# Designing a nanobody against mannitol-specific enzyme IIA

The target is the mannitol-specific phosphotransferase enzyme IIA component from Bacillota.

Target sequence: MEVLTADNVMLGLPSEERFEAIKRVGKKLVENGYVEEQYIEGMIKREEDISTYIGNGVAIPHAVSEYVKYIKGSGIVIAQYPQGVDFGAGKAYLVIGIAGKGDEHMNILSKIAIVCSEIDNVKKLVSAKDPEEVINTIEREVL

Starting nanobody, numbered sequentially along the chain: QVQLQESGGGLVQPGGSLRLSCAASGTIVMLSHMGWYRQAPGKERELVASIALLGNKNYAESVEGRFTISRDNVKNTLYLQMNSLKPEDTAMYYCRDFDSGSWGQGTQVTVSS

A model of the two together, with the target as the first chain:
């Protein structure tokens, strides 16, 4: 199961309330076979604990550890909101839903940190008009 | 599994300062969010400060301007610099990793004359 494919990328989304954005990326994770539906409840509980906004216009909704049992395979979904979603701690233009087991969870977080710590990469992701552009920007760090 | 160990607590006079440390070890040391909580006798445990993966910080209103959270990714250590301490800051202070839900054992801070 691939961690990121073009079908995991949603571009040009209209702004919405942050829990609706979390449900949207969570439902995409369900649809693409990464998680069972119960995982979405875990994502909501995690955001209610402390926001998953991490800075630089990025939020990373993922579930509390209790809900990891609902992960079927590791992967991410990327939702691009050109006008942003208010996460309380900041406005997110990228909402990245994460399903990660064990070492794959840490690998996914490390790659997101490397990519999103560079403002030029964030600008590229927020302005992307094609899912392949998103994938190429994220995956060049792996090379 | 993340293991967390706090240190740096102690007895201090009002207006004084302390620096708390939390050493993190295990497979989840590059963590998306970490924070400091405190619990005074007879009260619920409350969030004091948190810091996110890319450096975004949040503080409880009661400590904003007096406390500073920081992390050292090389040492995998979380810090809380506490200045202008007041008797109401007296509590057991706990380090937390939000992704694993792990807690440290706590370090006592006592502010009294």
């Amino acid at each position: 199961m691939e961690v990121l494919t073009a079908d995991n990328v949603m571009l040009g989304l209209p702004s919405e309330e942050r829990f609706e954005a979390i449900k949207r990326v969570g439902k995409k994770l369900v649809e693409n076979g990464y998680v069972e539906e119960q995982y979405i409840e875990g994502m909501i509980k995690r955001e209610e604990d402390i926001s998953t906004y991490i800075g630089n216009g990025v939020a990373i909704p993922h579930a509390v550890s209790e809900y990891v049992k609902y992960i079927k395979g590791s992967g991410i979904v990327i939702a691009q909101y050109p006008q942003g979603v208010d996460f309380g701690a900041g406005k997110a233009y990228l909402v990245i839903g994460i399903a990660g087991k064990g070492d794959e969870h840490m690998n996914i977080l490390s790659k997101i940190a490397i990519v999103c710590s560079e403002i030029d990469n964030v600008k590229k992701l927020v302005s992307a008009k094609d899912p392949e552009e998103v994938i190429n920007t994220i995956e060049r760090e792996v090379l | 599994q993340v293991q967390l160990q706090e240190s740096g607590g102690g007895l201090v006079q009002p207006g004084g300062s302390l620096r708390l440390s939390c050493a993190a070890s295990g497979t989840i040391v590059m963590l998306s969010h970490m924070g400091w909580y405190r619990q005074a006798p007879g009260k619920e445990r409350e969030l004091v400060a948190s810091i996110a993966l890319l450096g975004n910080k949040n503080y409880a209103e009661s400590v904003e301007g007096r406390f500073t959270i920081s992390r050292d990714n090389v040492k995998n250590t979380l810090y809380l610099q506490m200045n202008s301490l007041k008797p109401e800051d007296t509590a057991m202070y706990y380090c937390r990793d939000f992704d694993s839900g792990s807690w440290g054992q706590g370090t006592q801070v006592t502010v009294s004359s």

All structures and binding effects described here are predicted by computer, and none is a laboratory measurement.

## H33T

H33T gives a predicted gain and becomes the parent sequence. In the nanobody's CDR1 loop, His33 hydrogen-bonds to target Arg46 and the backbone of Ser51 and Tyr53, and rests against Thr52. The smaller threonine keeps only the Arg46 bond.

Elsewhere, binder Leu31 settles against Met106, Leu109 and Ser110 on a target helix, while binder Leu54 gives up its backbone hydrogen bond to target Ile54 and its contact with target Gly55. Removing the ring may let the loops sit differently, with the new packing outweighing the lost bonds.

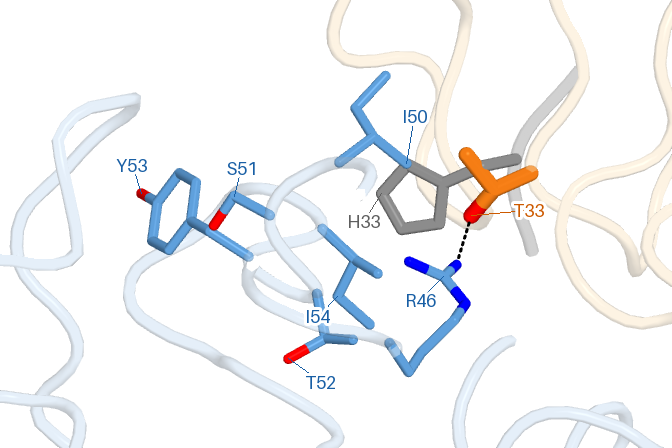
H33T beside target Arg46 and Ile50 through Ile54, with the old side chain in gray, the new one in orange and target residues in blue. Only one of the repeated predictions is pictured each time, with dashes for its possible hydrogen bonds; the description keeps to bonds found in a majority of the models.

## N56F

With N56F, the nanobody is more likely to bind, by the model. Its Asn56, in CDR2, only grazes the target loop formed by Tyr53, Ile54 and Gly55. Phenylalanine lies against that loop and also reaches target Ala89. A broad, nonpolar ring probably covers this largely hydrophobic surface better than a short amide can. The substitution is carried forward.

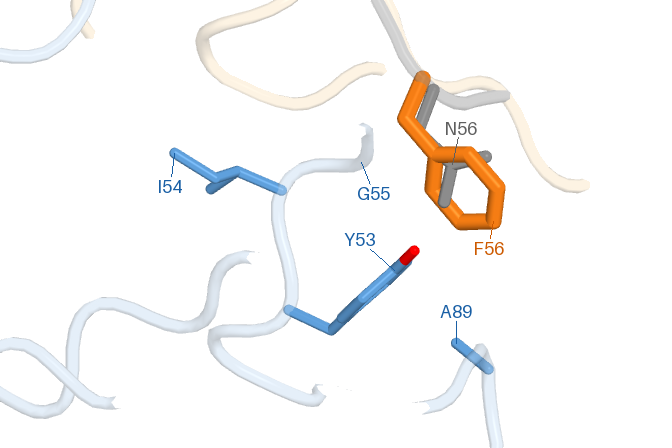
N56F with target Tyr53, Ile54, Gly55 and Ala89.

## L54W + F56L + F98Q

Together, L54W + F56L + F98Q cause a large predicted loss, and the model cannot place the nanobody with confidence. In the parent sequence, binder Leu54 bridges target Ile54 and Asn56 to the helix bearing Ala113, Cys116 and Ser117. Binder Phe56 covers the neighboring loop, and Phe98 in CDR3 leans on target Asp49 and Ile50.

Tryptophan may be too bulky for its site, while the other substitutions remove aromatic surface. Their effects cannot be separated, and all are dropped.

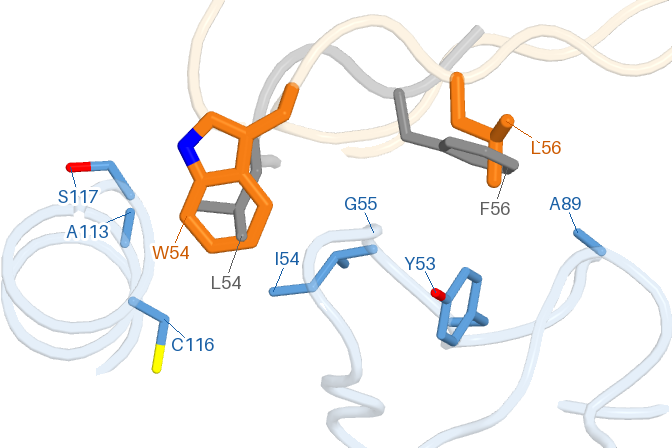
L54W and F56L with target Tyr53, Ile54, Gly55, Ala89, Ala113, Cys116 and Ser117.

## L31D + N58A + R96K

The design L31D + N58A + R96K is far less likely to bind, by the model, and has no reliable docked position. Before the change, binder Leu31 sits against target Met106, Leu109 and Ser110, binder Asn58 brushes target Ala89, and binder Arg96 forms a salt bridge with target Asp49.

Putting a charged aspartate on a mostly nonpolar patch is a plausible cause, since burying a charge costs it favorable interactions with water. This design does not isolate that effect, however. The parent sequence stays.

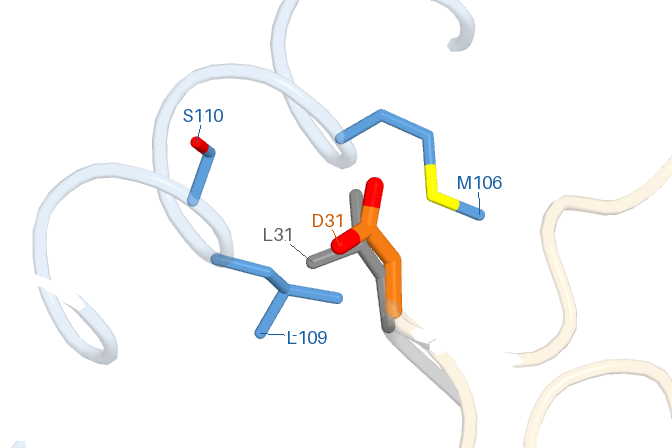
L31D, with the variant laid onto the earlier design's pose, beside target Met106, Leu109 and Ser110.

## G55N

A predicted gain follows from G55N, which joins the parent sequence. Neither glycine nor asparagine at this CDR2 position makes steady contact with the target, so the contacts do not explain the result. Asparagine might influence the shape of the loop between binder Leu54 and Phe56, but that is conjecture.

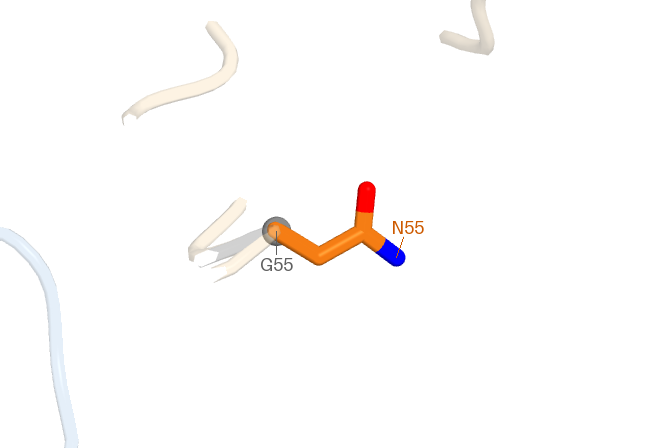
G55N, with no target residue close enough to be drawn.

## K57T

K57T leaves predicted binding about the same. The substitution replaces a long, positively charged side chain in CDR2 with a short, neutral one, and neither engages the target consistently. That charge seems to matter little at the interface. The parent sequence keeps Lys57.

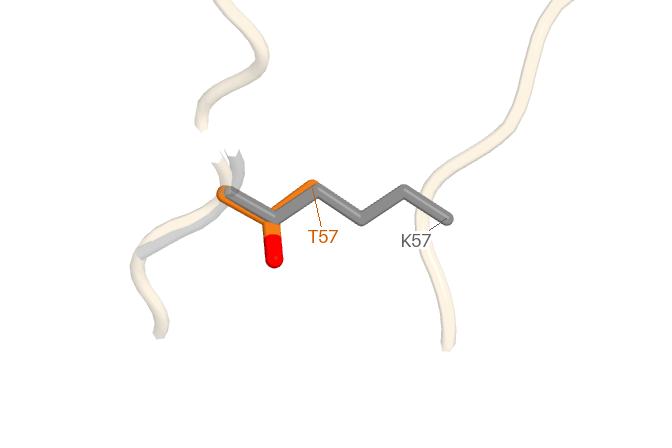
K57T, with no target residue near enough to show.

## R96T

R96T brings a large predicted loss and is discarded. Binder Arg96 pairs with target Asp49, whereas threonine, short and uncharged, finds no lasting partner. Binder Leu31 also loses touch with target Ser110. The salt bridge appears to be an important anchor for CDR3, and may help hold the rest of the nanobody in place.

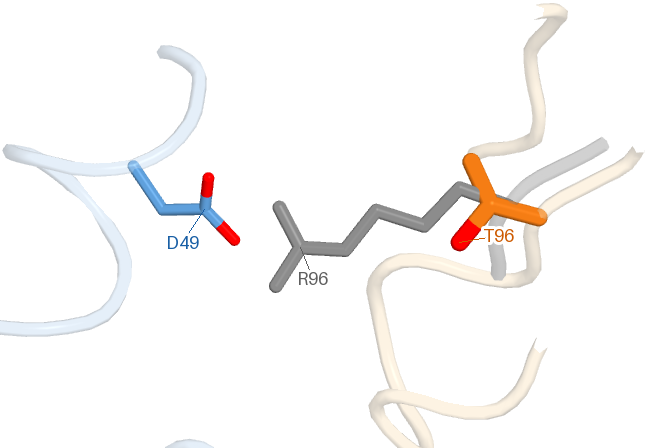
R96T with target Asp49.

## L53I

By the model, L53I makes the nanobody much less likely to bind. Its Leu53, in CDR2, nestles between target Ile54 and the helix residues Leu109, Ile112 and Ala113. Isoleucine retains only Ile54.

The changes spread. Binder Leu31 loses target Leu109, binder Thr33 loses its bond to target Arg46, and binder Phe56 loses target Ile54. In exchange, Thr33 meets target Ile50, and binder Leu54 recovers its backbone bond to target Ile54 and its contact with target Gly55.

Isoleucine is the same size as leucine but branches closer to the backbone, which probably spoils the fit. Leu53 stays.

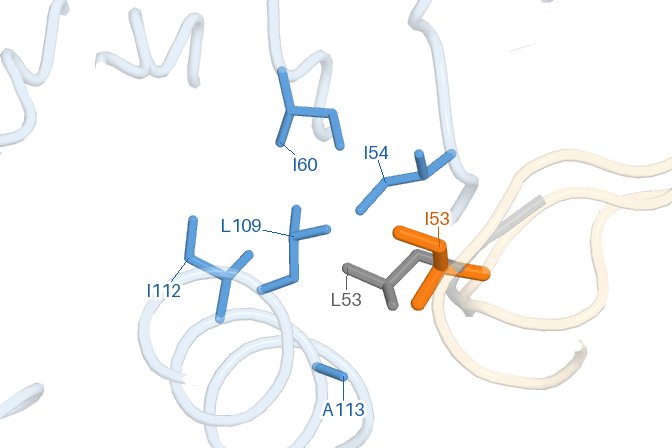
L53I with target Ile54, Ile60, Leu109, Ile112 and Ala113.

## M34L + N58Q + G101E

The combination M34L + N58Q + G101E yields a predicted gain and becomes the parent sequence. Binder position 34 has no steady target contact with either side chain. Binder Gln58 skims target Ala89, as asparagine did, and now Ile50 too.

The clearest change is in CDR3. Where Gly101 had no steady contact, Glu101 rests on target Val64, and binder Asp99 gains a backbone hydrogen bond with target Ser65. These additions may outweigh the repulsion expected from placing Glu101 near target Glu66, though no single substitution can take the credit.

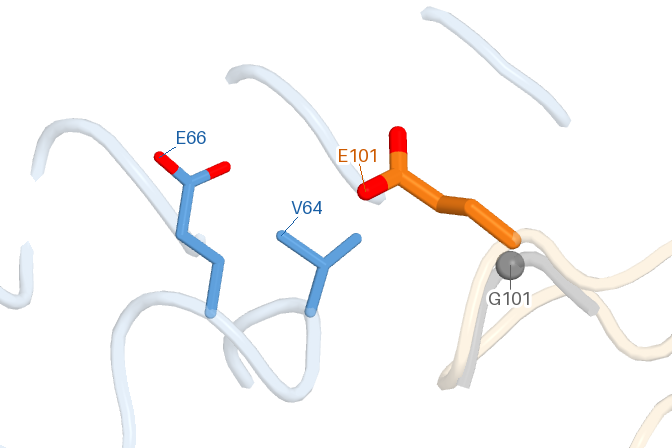
G101E with target Val64 and Glu66.

## F56N

Reverting with F56N produces a predicted loss. Binder Asn56 still lies against target Tyr53, Ile54 and Gly55, but no longer reaches Ala89. Position 56 has now been tested in both directions, in different parent sequences, and phenylalanine is favored each time. Its greater reach and nonpolar surface are the likely reasons, and it is retained.

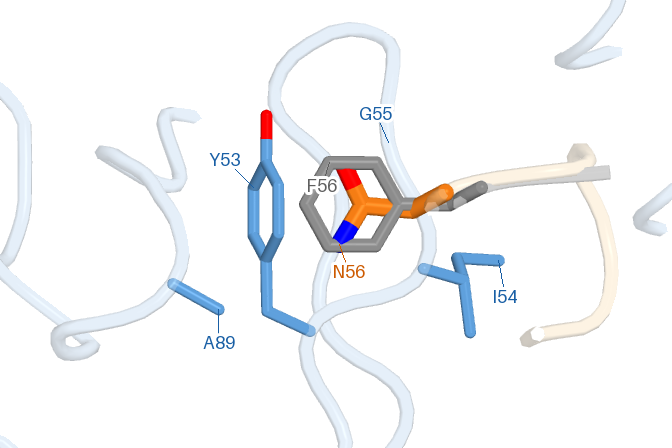
F56N with target Tyr53, Ile54, Gly55 and Ala89.

## L31I + L53I + S100D

For L31I + L53I + S100D, the predicted loss is large. Binder Ile31 preserves leucine's contacts with target Met106, Leu109 and Ser110, and binder position 100 only brushes target Ser65 before and after. Binder Ile53 holds on to target Ile54, Leu109 and Ala113 but misses Ile112, while binder Asp99 loses a backbone hydrogen bond with target Ser65.

L53I is the leading suspect because it caused a large predicted loss alone, although the other substitutions may contribute. None is kept.

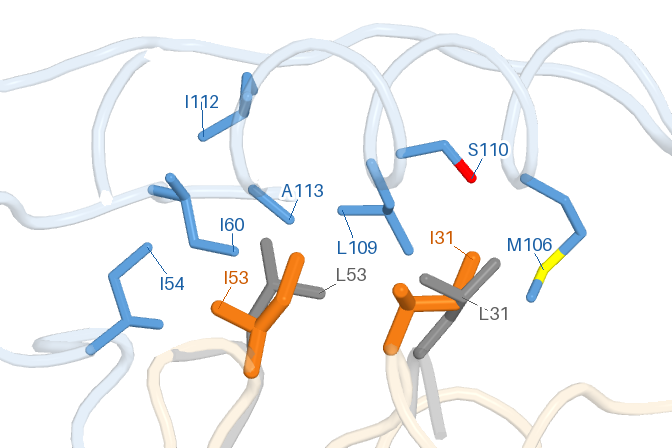
L31I and L53I with target Ile54, Ile60, Met106, Leu109, Ser110, Ile112 and Ala113.

## L54M

With L54M, the nanobody is about as likely to bind as before, by the model. Like leucine, methionine touches target Ile54, Ala113, Cys116 and Ser117. It drops target Asn56, and binder Ala52 slips away from target Ile54. A flexible hydrophobic side chain of similar size seems to serve this site equally well, but with no advantage to be had, Leu54 remains.

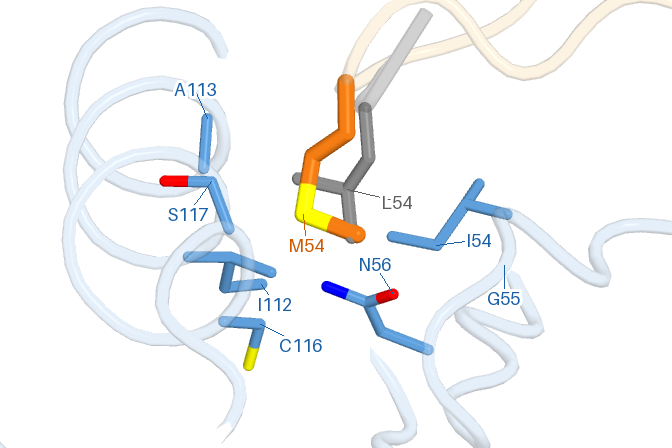
L54M with target Ile54, Gly55, Asn56, Ile112, Ala113, Cys116 and Ser117.

## Q58F

Q58F makes no clear difference to predicted binding and is not adopted. Binder Gln58 has only glancing contact with target Ile50 and Ala89, and phenylalanine has no steady contact at all. Binder Ala52 again loses target Ile54. Unlike the ring at binder position 56, this one apparently has no surface to settle on.

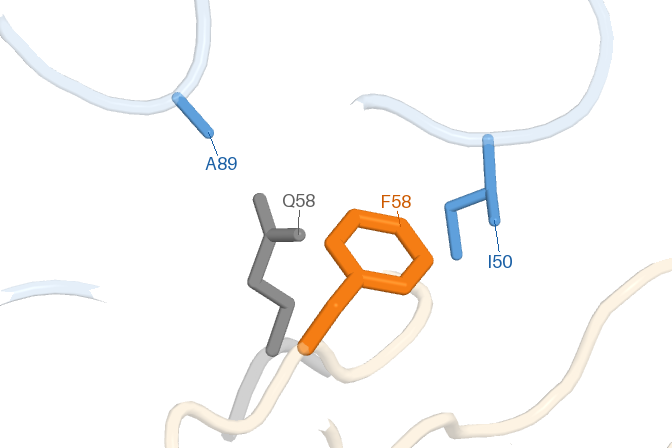
Q58F with target Ile50 and Ala89.

## D99E

The prediction for D99E is essentially unchanged. Binder Asp99 forms a salt bridge with target Arg46, both hydrogen-bonds to and rests on His62, and makes backbone hydrogen bonds with Ser65. The longer glutamate keeps the salt bridge and the His62 bond and adds a bond to target His105, but gives up the His62 packing and the Ser65 bonds.

Binder Glu101 takes over hydrogen bonding to target Ser65 and is no longer close to Glu66, while binder Thr33 loses its bond to target Arg46. These exchanges seem to cancel, with the charge pairing preserved. Asp99 stays in the parent sequence.

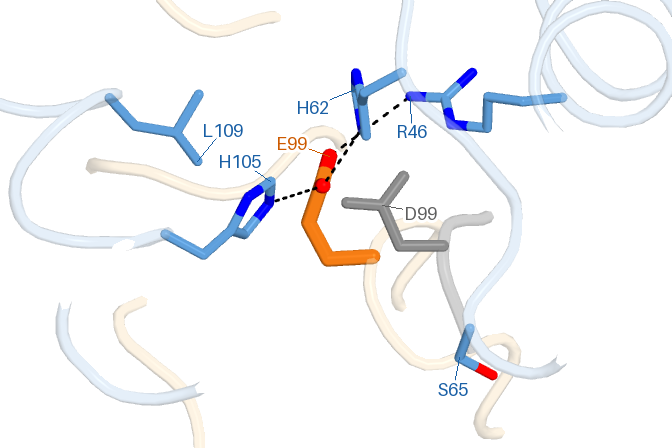
D99E with target Arg46, His62, Ser65, His105 and Leu109.

## S50M

Neither a predicted gain nor a loss comes from S50M. Binder Ser50, in CDR2, hardly reaches target Ile50, and the longer methionine makes firm contact with it. That hydrophobic pairing looks favorable, yet it brings no clear benefit, and the contacts do not show why. Serine is kept.

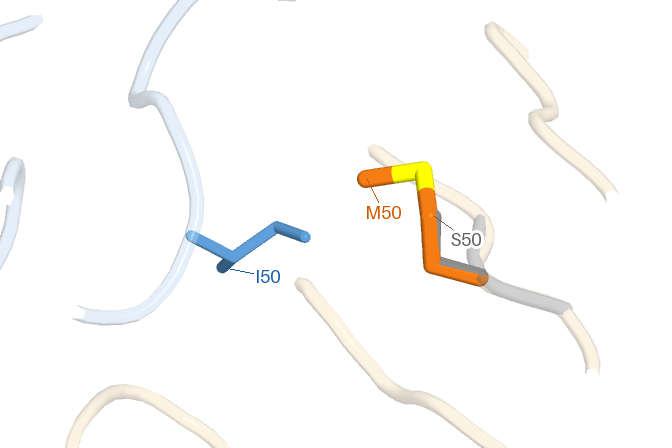
S50M with target Ile50.

## L53Y

L53Y leaves the nanobody far less likely to bind, by the model, and is set aside. Tyrosine keeps target Ile54 and Leu109 and reaches Ile60, but loses Ile112 and Ala113. Next door, binder Leu54 loses target Asn56.

The large, flat ring probably cannot follow leucine into the space beside the helix. Every design that replaces binder Leu53 loses target Ile112, which suggests that this site depends on precise shape as well as hydrophobicity.

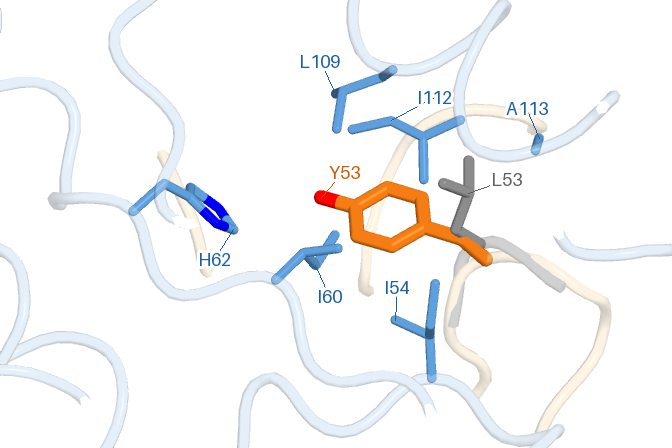
L53Y with target Ile54, Ile60, His62, Leu109, Ile112 and Ala113.

## R96K

On its own, R96K holds predicted binding about level, so Arg96 is retained. Lysine preserves the salt bridge with target Asp49, although binder Glu101 now comes near that same negative charge.

Set beside R96T, this suggests that position 96 needs a long, positive side chain, and that either lysine or arginine will do. It also makes R96K a less likely cause of the predicted loss with L31D + N58A + R96K, though the parent sequence was different then.

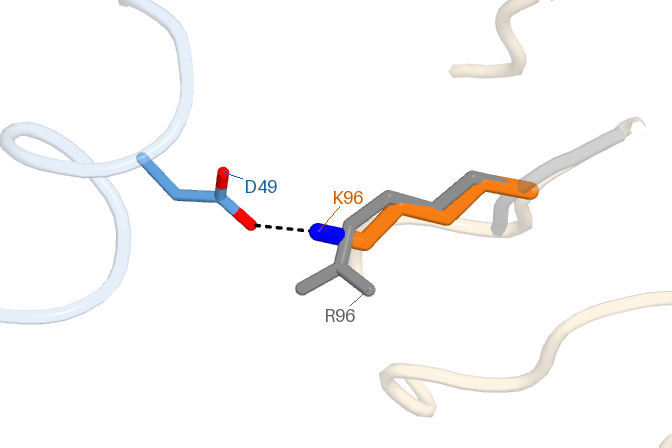
R96K with target Asp49.

## The best design

The best design overall carries H33T + M34L + G55N + N56F + N58Q + G101E. It shows a large predicted gain over the starting nanobody, and the model is confident in its interface.

Final sequence: QVQLQESGGGLVQPGGSLRLSCAASGTIVMLSTLGWYRQAPGKERELVASIALLNFKQYAESVEGRFTISRDNVKNTLYLQMNSLKPEDTAMYYCRDFDSESWGQGTQVTVSS

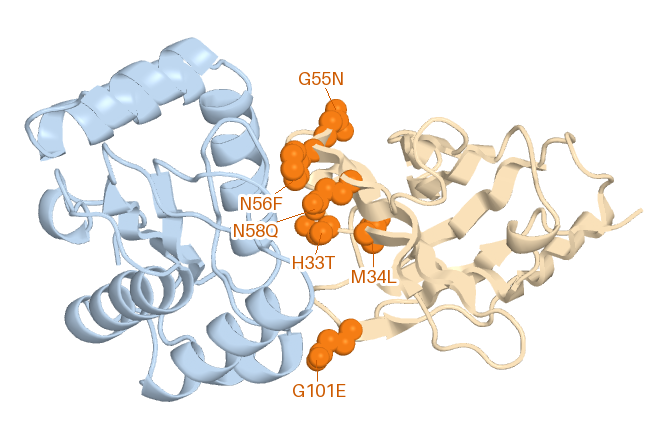
The final complex, with the target in pale blue, the binder in pale orange and side chains that differ from the start as orange spheres.

## What this target wants from a binder

The predictions favor well-fitted hydrophobic side chains against the target helix running from Met106 to Ser117 and the loop around target Ile54. Binder Leu53 is the most shape-sensitive of those tested, reaching target Leu109, Ile112 and Ala113. Binder position 54 accepts leucine or methionine, and position 56 prefers phenylalanine to asparagine. In CDR1, the smaller threonine is favored over histidine at 33, with Ile28 and Leu31 covering target Met106.

In CDR3, the predictions favor complementary charges: arginine or lysine at 96 for target Asp49, and aspartate or glutamate at 99 for target Arg46 and His62. Between them, binder Phe98 rests on target Asp49 and Ile50. Asn55 is also favored in the binder, for reasons the contacts leave open, while Leu34, Gln58 and Glu101 are supported only as a group.

The predictions argue against isoleucine or tyrosine at binder position 53 and against removing the positive charge at 96. Aspartate at 31, tryptophan at 54, leucine at 56 and glutamine at 98 deserve caution, though each was tested only alongside other substitutions. Methionine at 50, threonine at 57 and phenylalanine at 58 offer no predicted advantage.